# Nanobody design against a cyclin N-terminal domain-containing protein

The target is a cyclin N-terminal domain-containing protein from Tenebrionidae.

Target sequence: MCLENESDLLSHWFLDIGKKSNMYNEPMLGEKTVKFFKQICDTFEQNTHVFIMSVEVAENYLRTKKSKNEKIADPLLAAVTISFICHKCEGALESLKVKHIVDLLFQLSKKSYSARQVLGMEGDILITLNGIIQMTTVLDDMDVIIEKYMSESRLKGSIRPLCLKILEYVYFERKKWFQQLKEIYSQNKECMNVFQHLISSKFYVPVSVLITAIELTHYRHVLDVDTVLADVTKHTKIHEDHVRLFAAKIIEVIKC

Starting nanobody, numbered sequentially: QVQLQESGGGLVQAGGSLRLSCAASGRTSSIISMGWYRQAPGKERELVATITRLGGAFYADSVRGRFTIARDNAKNTVYLQMNSLNPEDTAVYYCNAGTWDSSTGRRTDYWGQGTQVTVSS

Predicted structure:
């Protein structure tokens, strides 16, 4: 019989793997494609969660097509349709219609698409993913971390928008920072195993984003970064330098 | 390594306005945020406003709606527009710049010498 309390439950969360092992162990989408999903989301006034879902769905779709040796005949149609699927999954009352998708496709390509083509692409995407759209994302993990470390801070409402902005850059620049970290950990197989564990853990990206946000804002008088990192080390047994390294890489991509 | 030069302080009547400026020089490419703190006699230094490289501005509750922080990227200069000043705003105002060491993931803070703002009733 397992004895549980709130402290024990949070300790288990810190050890959780946030997603299954990536079959390719590499990001699939480049910066231009990820920014394109952001542009679609901005055009339809969609939130950061729809943006993140769209990128994750697109990566899963592309990975599955590649594993089956299938090509995507119309990448533009696929991308806009993925955003449409994710909008509908978010459940916004102000729903997009297929005609809005057709109009956007015309604006972007100067070609007339039909509603049938959009609905057919939607079917292909859903079939390819076995009807599975992951509704929980790293944003949900980000909110767990914000709640844990910022719950009693007057800065909670101010820091979340900054964390979301940083998280967008994490997605924009994923190929770059992923390759940089992989190179740092490439000394031997043990270091590579540590990297694989870190990047797949629920805590690693959200904690690194929070640390980056705190360091950007000078909030040392309100929230001590060293205190947060010591607590994370207590739960995970992972030395704080791994988090600081990722935060450093996040800042590098922002400075560019 | 980063030098900060403040200007714009002085004496002003309650309800008046002042504009502080702070120019950064030296290794400014490492700066990730700039901001303003203040310290009244007998009190601890407190954050007034900060602006990050991402353009996000953050304000203390006591100045929200009255003060505006802005950055001139070309000049590495930050400004604090202070409107509707009251005597409780009287303090020494310090410019701050945070720099980032990309190899260690650690921040270093640089401070100006301070400029006095006095609001008479």

All structures and binding effects here, however plausible, are computed rather than measured.

## Round 1: serine 29 to aspartate

Binder Ser29, in CDR1, has no assignable contacts because the starting design cannot be placed reliably on the target. If it becomes aspartate, engagement will likely be impaired. The variant's placement is also uncertain, so no contact explains the decline. The starting design remains the reference.

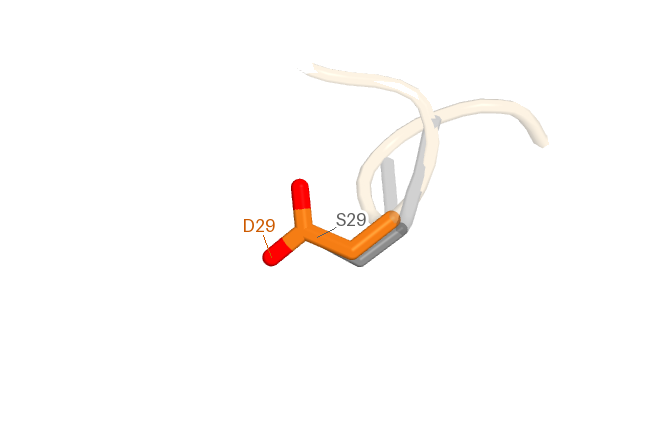
Serine 29 to aspartate, old side chain gray and new orange, with no target residue (otherwise blue) near enough to draw. Only one of the repeated predictions is pictured each time, with dashes for its possible hydrogen bonds; the text follows the consensus of the predictions, so the two can differ.

## Round 2: glycine 56 to aspartate

Binder Gly56, in CDR2, likewise has no known partner. With aspartate here, binding rises, per the model. The complex becomes well defined, and Asp56 forms a salt bridge with target Lys165, probably supplying an anchor that glycine cannot. This variant becomes the reference.

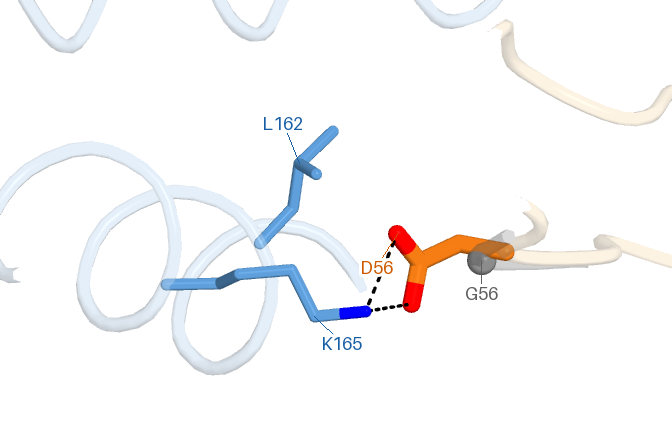
Glycine 56 to aspartate, with target Leu162 and Lys165.

## Round 3: leucine 54 to isoleucine, glycine 105 to histidine

Binder Leu54 (CDR2) rests against target Lys165, Tyr169 and Ile254, while the backbone of Gly105 (CDR3) hydrogen-bonds to target Arg244. Through these two mutations, predicted affinity holds about steady.

Ile54 trades target Tyr169 for Leu162 and adds a backbone hydrogen bond to Lys165. His105 meets target Ala248 but lacks the Arg244 bond. Elsewhere, binder Arg107 gains a bond to the target's Thr217 backbone, while binder Trp100 and Arg106 lose target Ala247 and Glu240, respectively. Gains and losses may cancel, and neither mutation is kept.

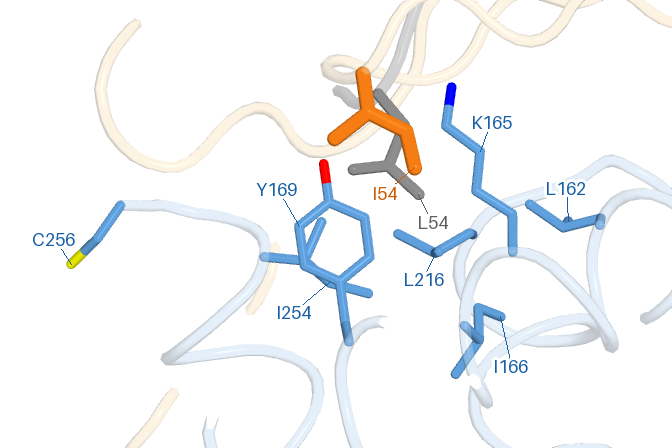
Leucine 54 to isoleucine, with target Leu162, Lys165, Tyr169 and Ile254.

## Round 4: aspartate 109 to tyrosine

Binder Asp109, in CDR3, forms a salt bridge with target Arg220. The predicted verdict on tyrosine is strongly detrimental. No dependable binding arrangement remains, perhaps because a bulky, neutral ring fits poorly where a small acid met the arginine. Asp109 stays.

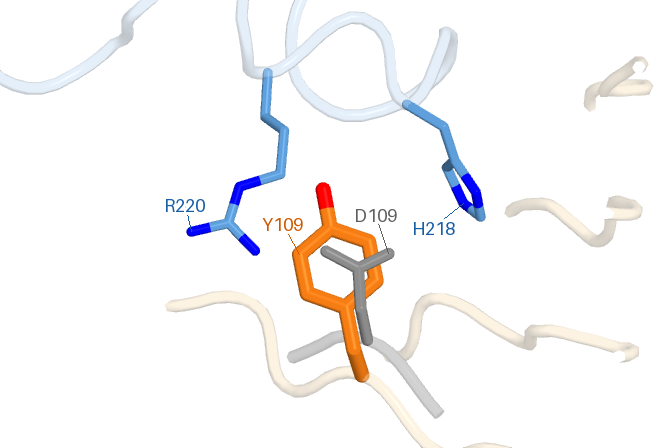
Aspartate 109 to tyrosine, with target His218 and Arg220.

## Round 5: serine 102 to asparagine

Binder Ser102, in CDR3, lies against target Glu252. Computed binding with asparagine is essentially unaltered. Asn102 only grazes target Ala248, suggesting that serine's contact matters little. Binder Asp109 also loses its bridge to target Arg220, so losing that bridge alone may not explain round 4. The reference stands.

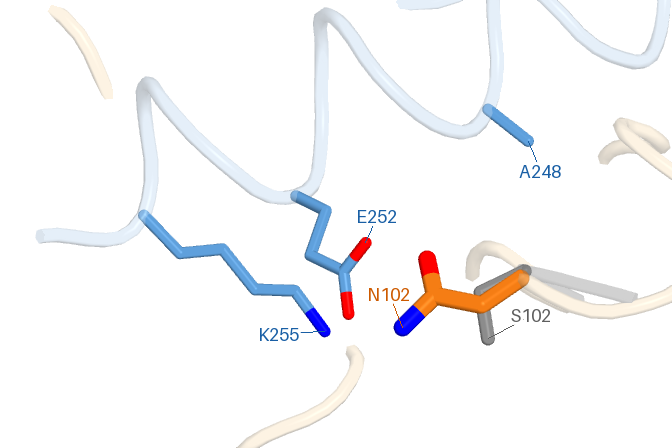
Serine 102 to asparagine, with target Ala248, Glu252 and Lys255.

## Round 6: isoleucine 32 to arginine, tryptophan 100 to leucine

Binder Ile32 (CDR1) contacts target Glu215, Leu216 and Ile251, and binder Trp100 (CDR3) covers target Glu215, Ala247, Ala248 and Ile251. If the binder takes on both mutations, engagement will likely be severely impaired. The variant has no trustworthy position on the target. Adding charge to this largely nonpolar patch and shrinking its aromatic cover could each hurt, but the effects cannot be separated. Both are discarded.

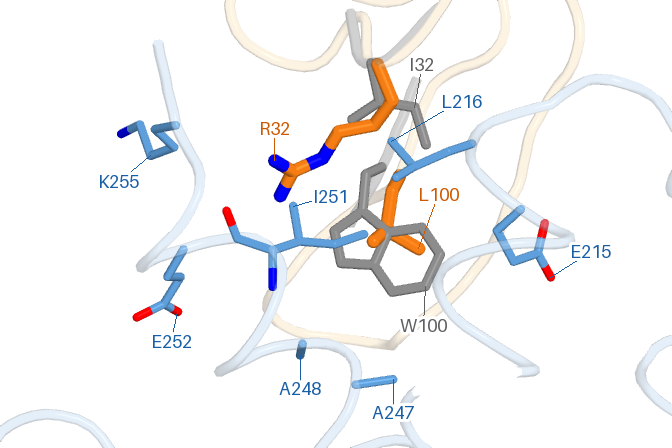
Isoleucine 32 to arginine and tryptophan 100 to leucine, laid onto the reference pose, with target Glu215, Leu216, Ala248 and Ile251.

## Round 7: phenylalanine 58 to tyrosine

Binder Phe58, in CDR2, sits against target Ser158, Leu162, Thr217 and Tyr219. With tyrosine, binding holds roughly steady, per the model. Tyr58 keeps all these partners except Leu162, so the shared ring seems to do the work. Phe58 stays.

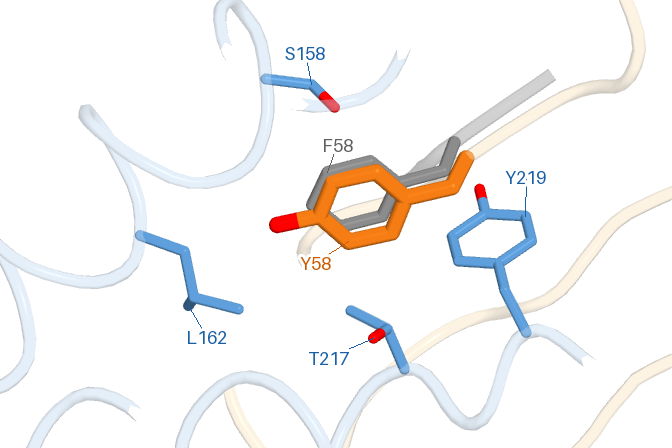
Phenylalanine 58 to tyrosine, with target Ser158, Leu162, Thr217 and Tyr219.

## Round 8: arginine 106 to glutamine

Binder Arg106, in CDR3, forms salt bridges with target Asp226 and Glu240 and lies along target Arg244 despite their like charges. Through the change to glutamine, predicted affinity falls. The docking becomes uncertain, and pairing with the acids probably outweighs any repulsion from Arg244. Arg106 is retained.

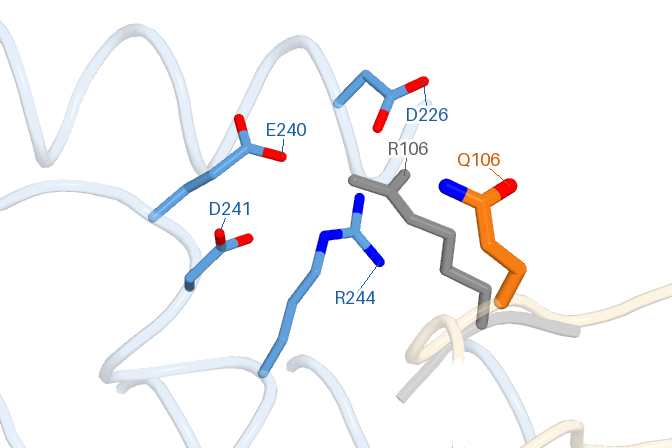
Arginine 106 to glutamine, laid onto the reference pose, with target Asp226, Glu240 and Arg244.

## Round 9: isoleucine 32 to tryptophan, serine 102 to lysine

Binder Ile32 touches target Glu215, Leu216 and Ile251, and binder Ser102 touches target Glu252. The predicted verdict on this pair is detrimental, and the model cannot settle on a complex. Tryptophan may crowd the isoleucine's site, or lysine may be repelled by nearby target Lys255. Neither mutation is tested alone, and neither is kept.

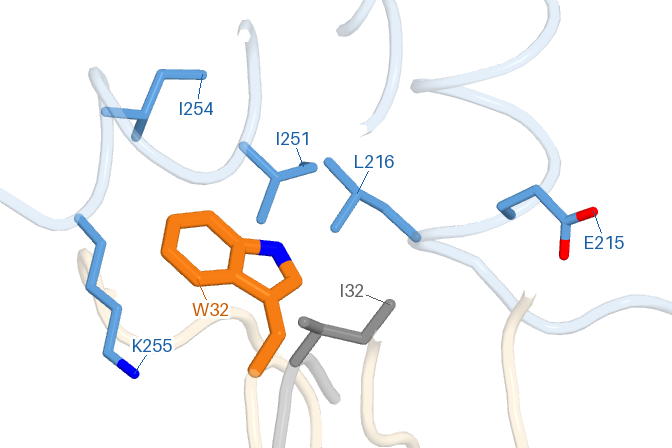
Isoleucine 32 to tryptophan, with target Glu215, Leu216 and Ile251.

## Round 10: tryptophan 100 to tyrosine

Binder Trp100 spans target Glu215, Ala247, Ala248 and Ile251. Computed binding with tyrosine is about the same. Tyr100 gives up only Ala247, while binder Asp109 gains contact and a hydrogen bond with target His218. A smaller aromatic ring apparently covers this patch adequately. The reference keeps Trp100.

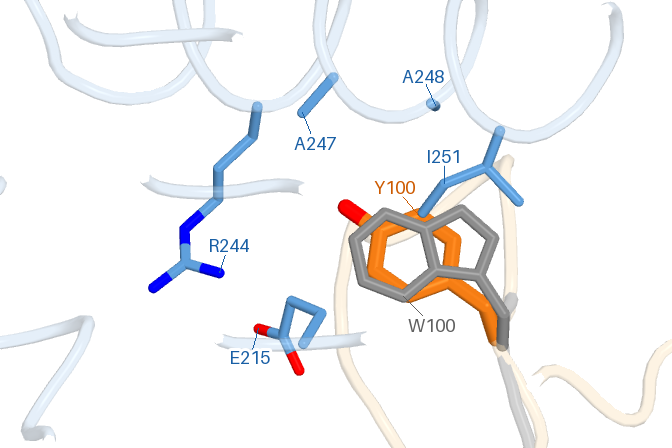
Tryptophan 100 to tyrosine, with target Glu215, Ala247, Ala248 and Ile251.

## Round 11: arginine 53 to valine

Binder Arg53, in CDR2, leans on target Lys255 and Cys256. If it becomes valine, engagement will likely be greatly enhanced.

Val53 still touches target Lys255, to which the backbone of binder Ser29 now hydrogen-bonds. The gain comes even though binder Ser33 loses its bond to the target's Leu216 backbone and binder Phe58 slips off target Ser158 and Tyr219. Removing a long, positive side chain beside a lysine plausibly relieves repulsion and lets the loops settle. This variant becomes the reference.

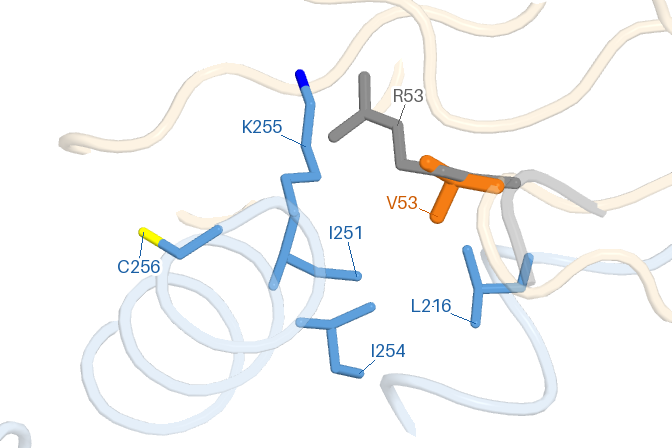
Arginine 53 to valine, with target Ile254, Lys255 and Cys256.

## Round 12: glycine 105 to histidine, arginine 107 to serine

Binder Gly105 bonds through its backbone to target Arg244. Binder Arg107, also in CDR3, lies against target Glu215 and bonds to its backbone, but presses on the like-charged target Arg220. With both mutations, binding rises, per the model.

His105 keeps the backbone bond and nestles against target Arg244, Leu245 and Ala248, while Ser107 hydrogen-bonds to target Glu215. Binder Ser33 and Asn96 gain hydrogen bonds to target Arg220, and binder Asp109 gains one to target His221. As in round 3, the contacts with target Ala247 and Glu240 disappear. Better packing and less repulsion around Arg220 may both help, though neither mutation can be credited alone. Both enter the reference.

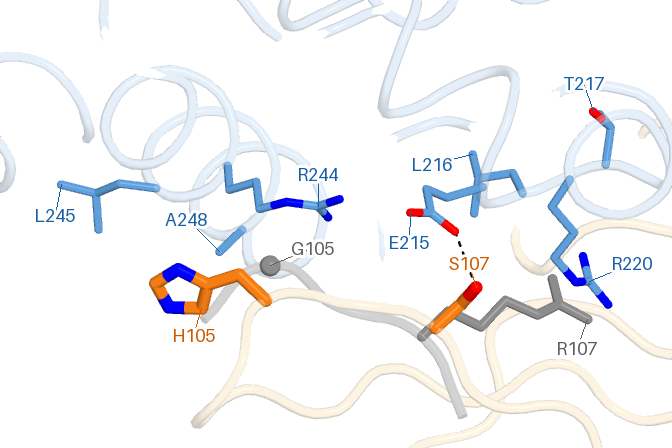
Glycine 105 to histidine and arginine 107 to serine, with target Glu215, Arg220, Arg244, Leu245 and Ala248.

## Round 13: phenylalanine 58 to tyrosine

In the current reference, binder Phe58 contacts target Ser158, Leu162, Thr217 and His218. Through the change to tyrosine, predicted affinity holds about steady. Tyr58 retains only Thr217 and His218, and its hydroxyl again seems to offer no advantage. Phe58 stays.

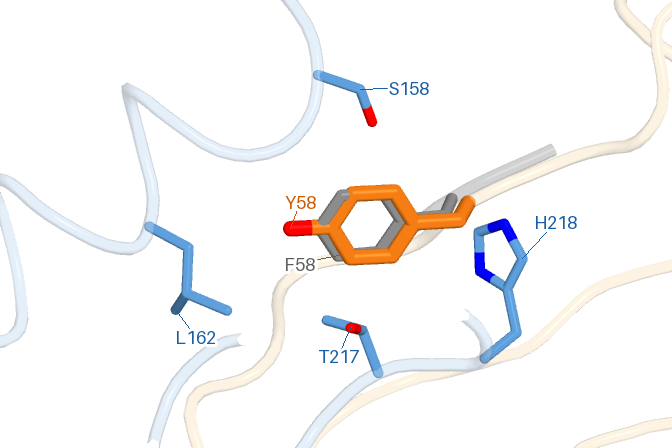
Phenylalanine 58 to tyrosine, with target Ser158, Leu162, Thr217 and His218.

## Round 14: leucine 54 to glycine, phenylalanine 58 to asparagine

Binder Leu54 rests on target Lys165, Tyr169 and Ile254, and binder Phe58 on target Ser158, Leu162, Thr217 and His218. The predicted verdict on this pair is detrimental.

Gly54 merely brushes target Ile254, and Asn58 scarcely reaches target His218. Binder Ile32 and Asp56 pick up target Ile251 and Leu162, respectively, but this apparently cannot replace the packing of two large nonpolar side chains. Each mutation's share is unknown, and both are discarded.

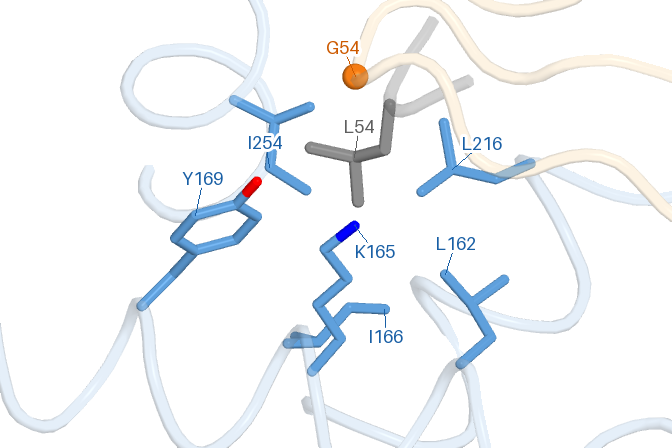
Leucine 54 to glycine, with target Lys165, Tyr169 and Ile254.

## The resulting design

The best design is the round 12 reference, carrying arginine 53 to valine, glycine 56 to aspartate, glycine 105 to histidine and arginine 107 to serine. It is predicted to bind far better than the start, through a well-defined interface.

Final sequence: QVQLQESGGGLVQAGGSLRLSCAASGRTSSIISMGWYRQAPGKERELVATITVLGDAFYADSVRGRFTIARDNAKNTVYLQMNSLNPEDTAVYYCNAGTWDSSTHRSTDYWGQGTQVTVSS

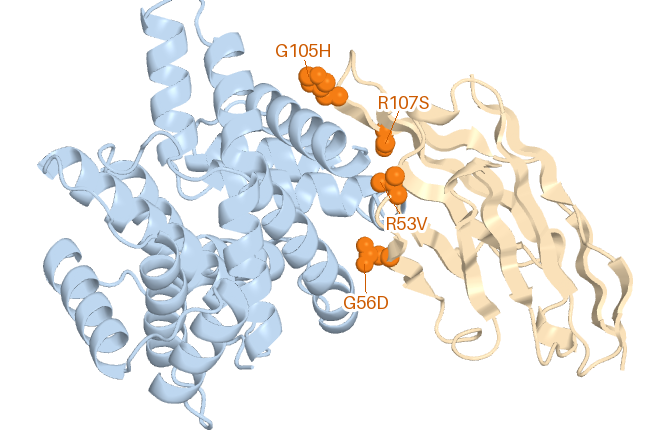
The final complex, target pale blue and binder pale orange, with side chains that differ from the start as orange spheres.

## What the predictions favor

The predictions favor complementary charges on this mostly helical site: binder Asp56 against target Lys165, binder Asp109 against target Arg220, and binder Arg106 against target Asp226. Beside target Lys255, they strongly prefer a compact, neutral valine to arginine at binder position 53.

They also favor nonpolar cover from binder Ile32 on target Leu216, and from a leucine-sized side chain at binder position 54 on target Ile254. Aromatic rings suit binder position 58 (phenylalanine or tyrosine, on target Thr217 and His218) and position 100 (tryptophan or tyrosine, on target Ala248 and Ile251). Binder His105 and Ser107 are favored as a pair. The framework contributes too, though it is never varied: binder Tyr37 and Trp111 meet target His221, and binder Leu47 meets target His218.

Avoid tyrosine at binder position 109, loss of the positive charge at 106, and shrinking 54 and 58 together. Arginine facing target Lys255 or Arg220 looks unfavorable, as do large replacements for binder Ile32, although the evidence at Arg220 and Ile32 comes only from paired mutations.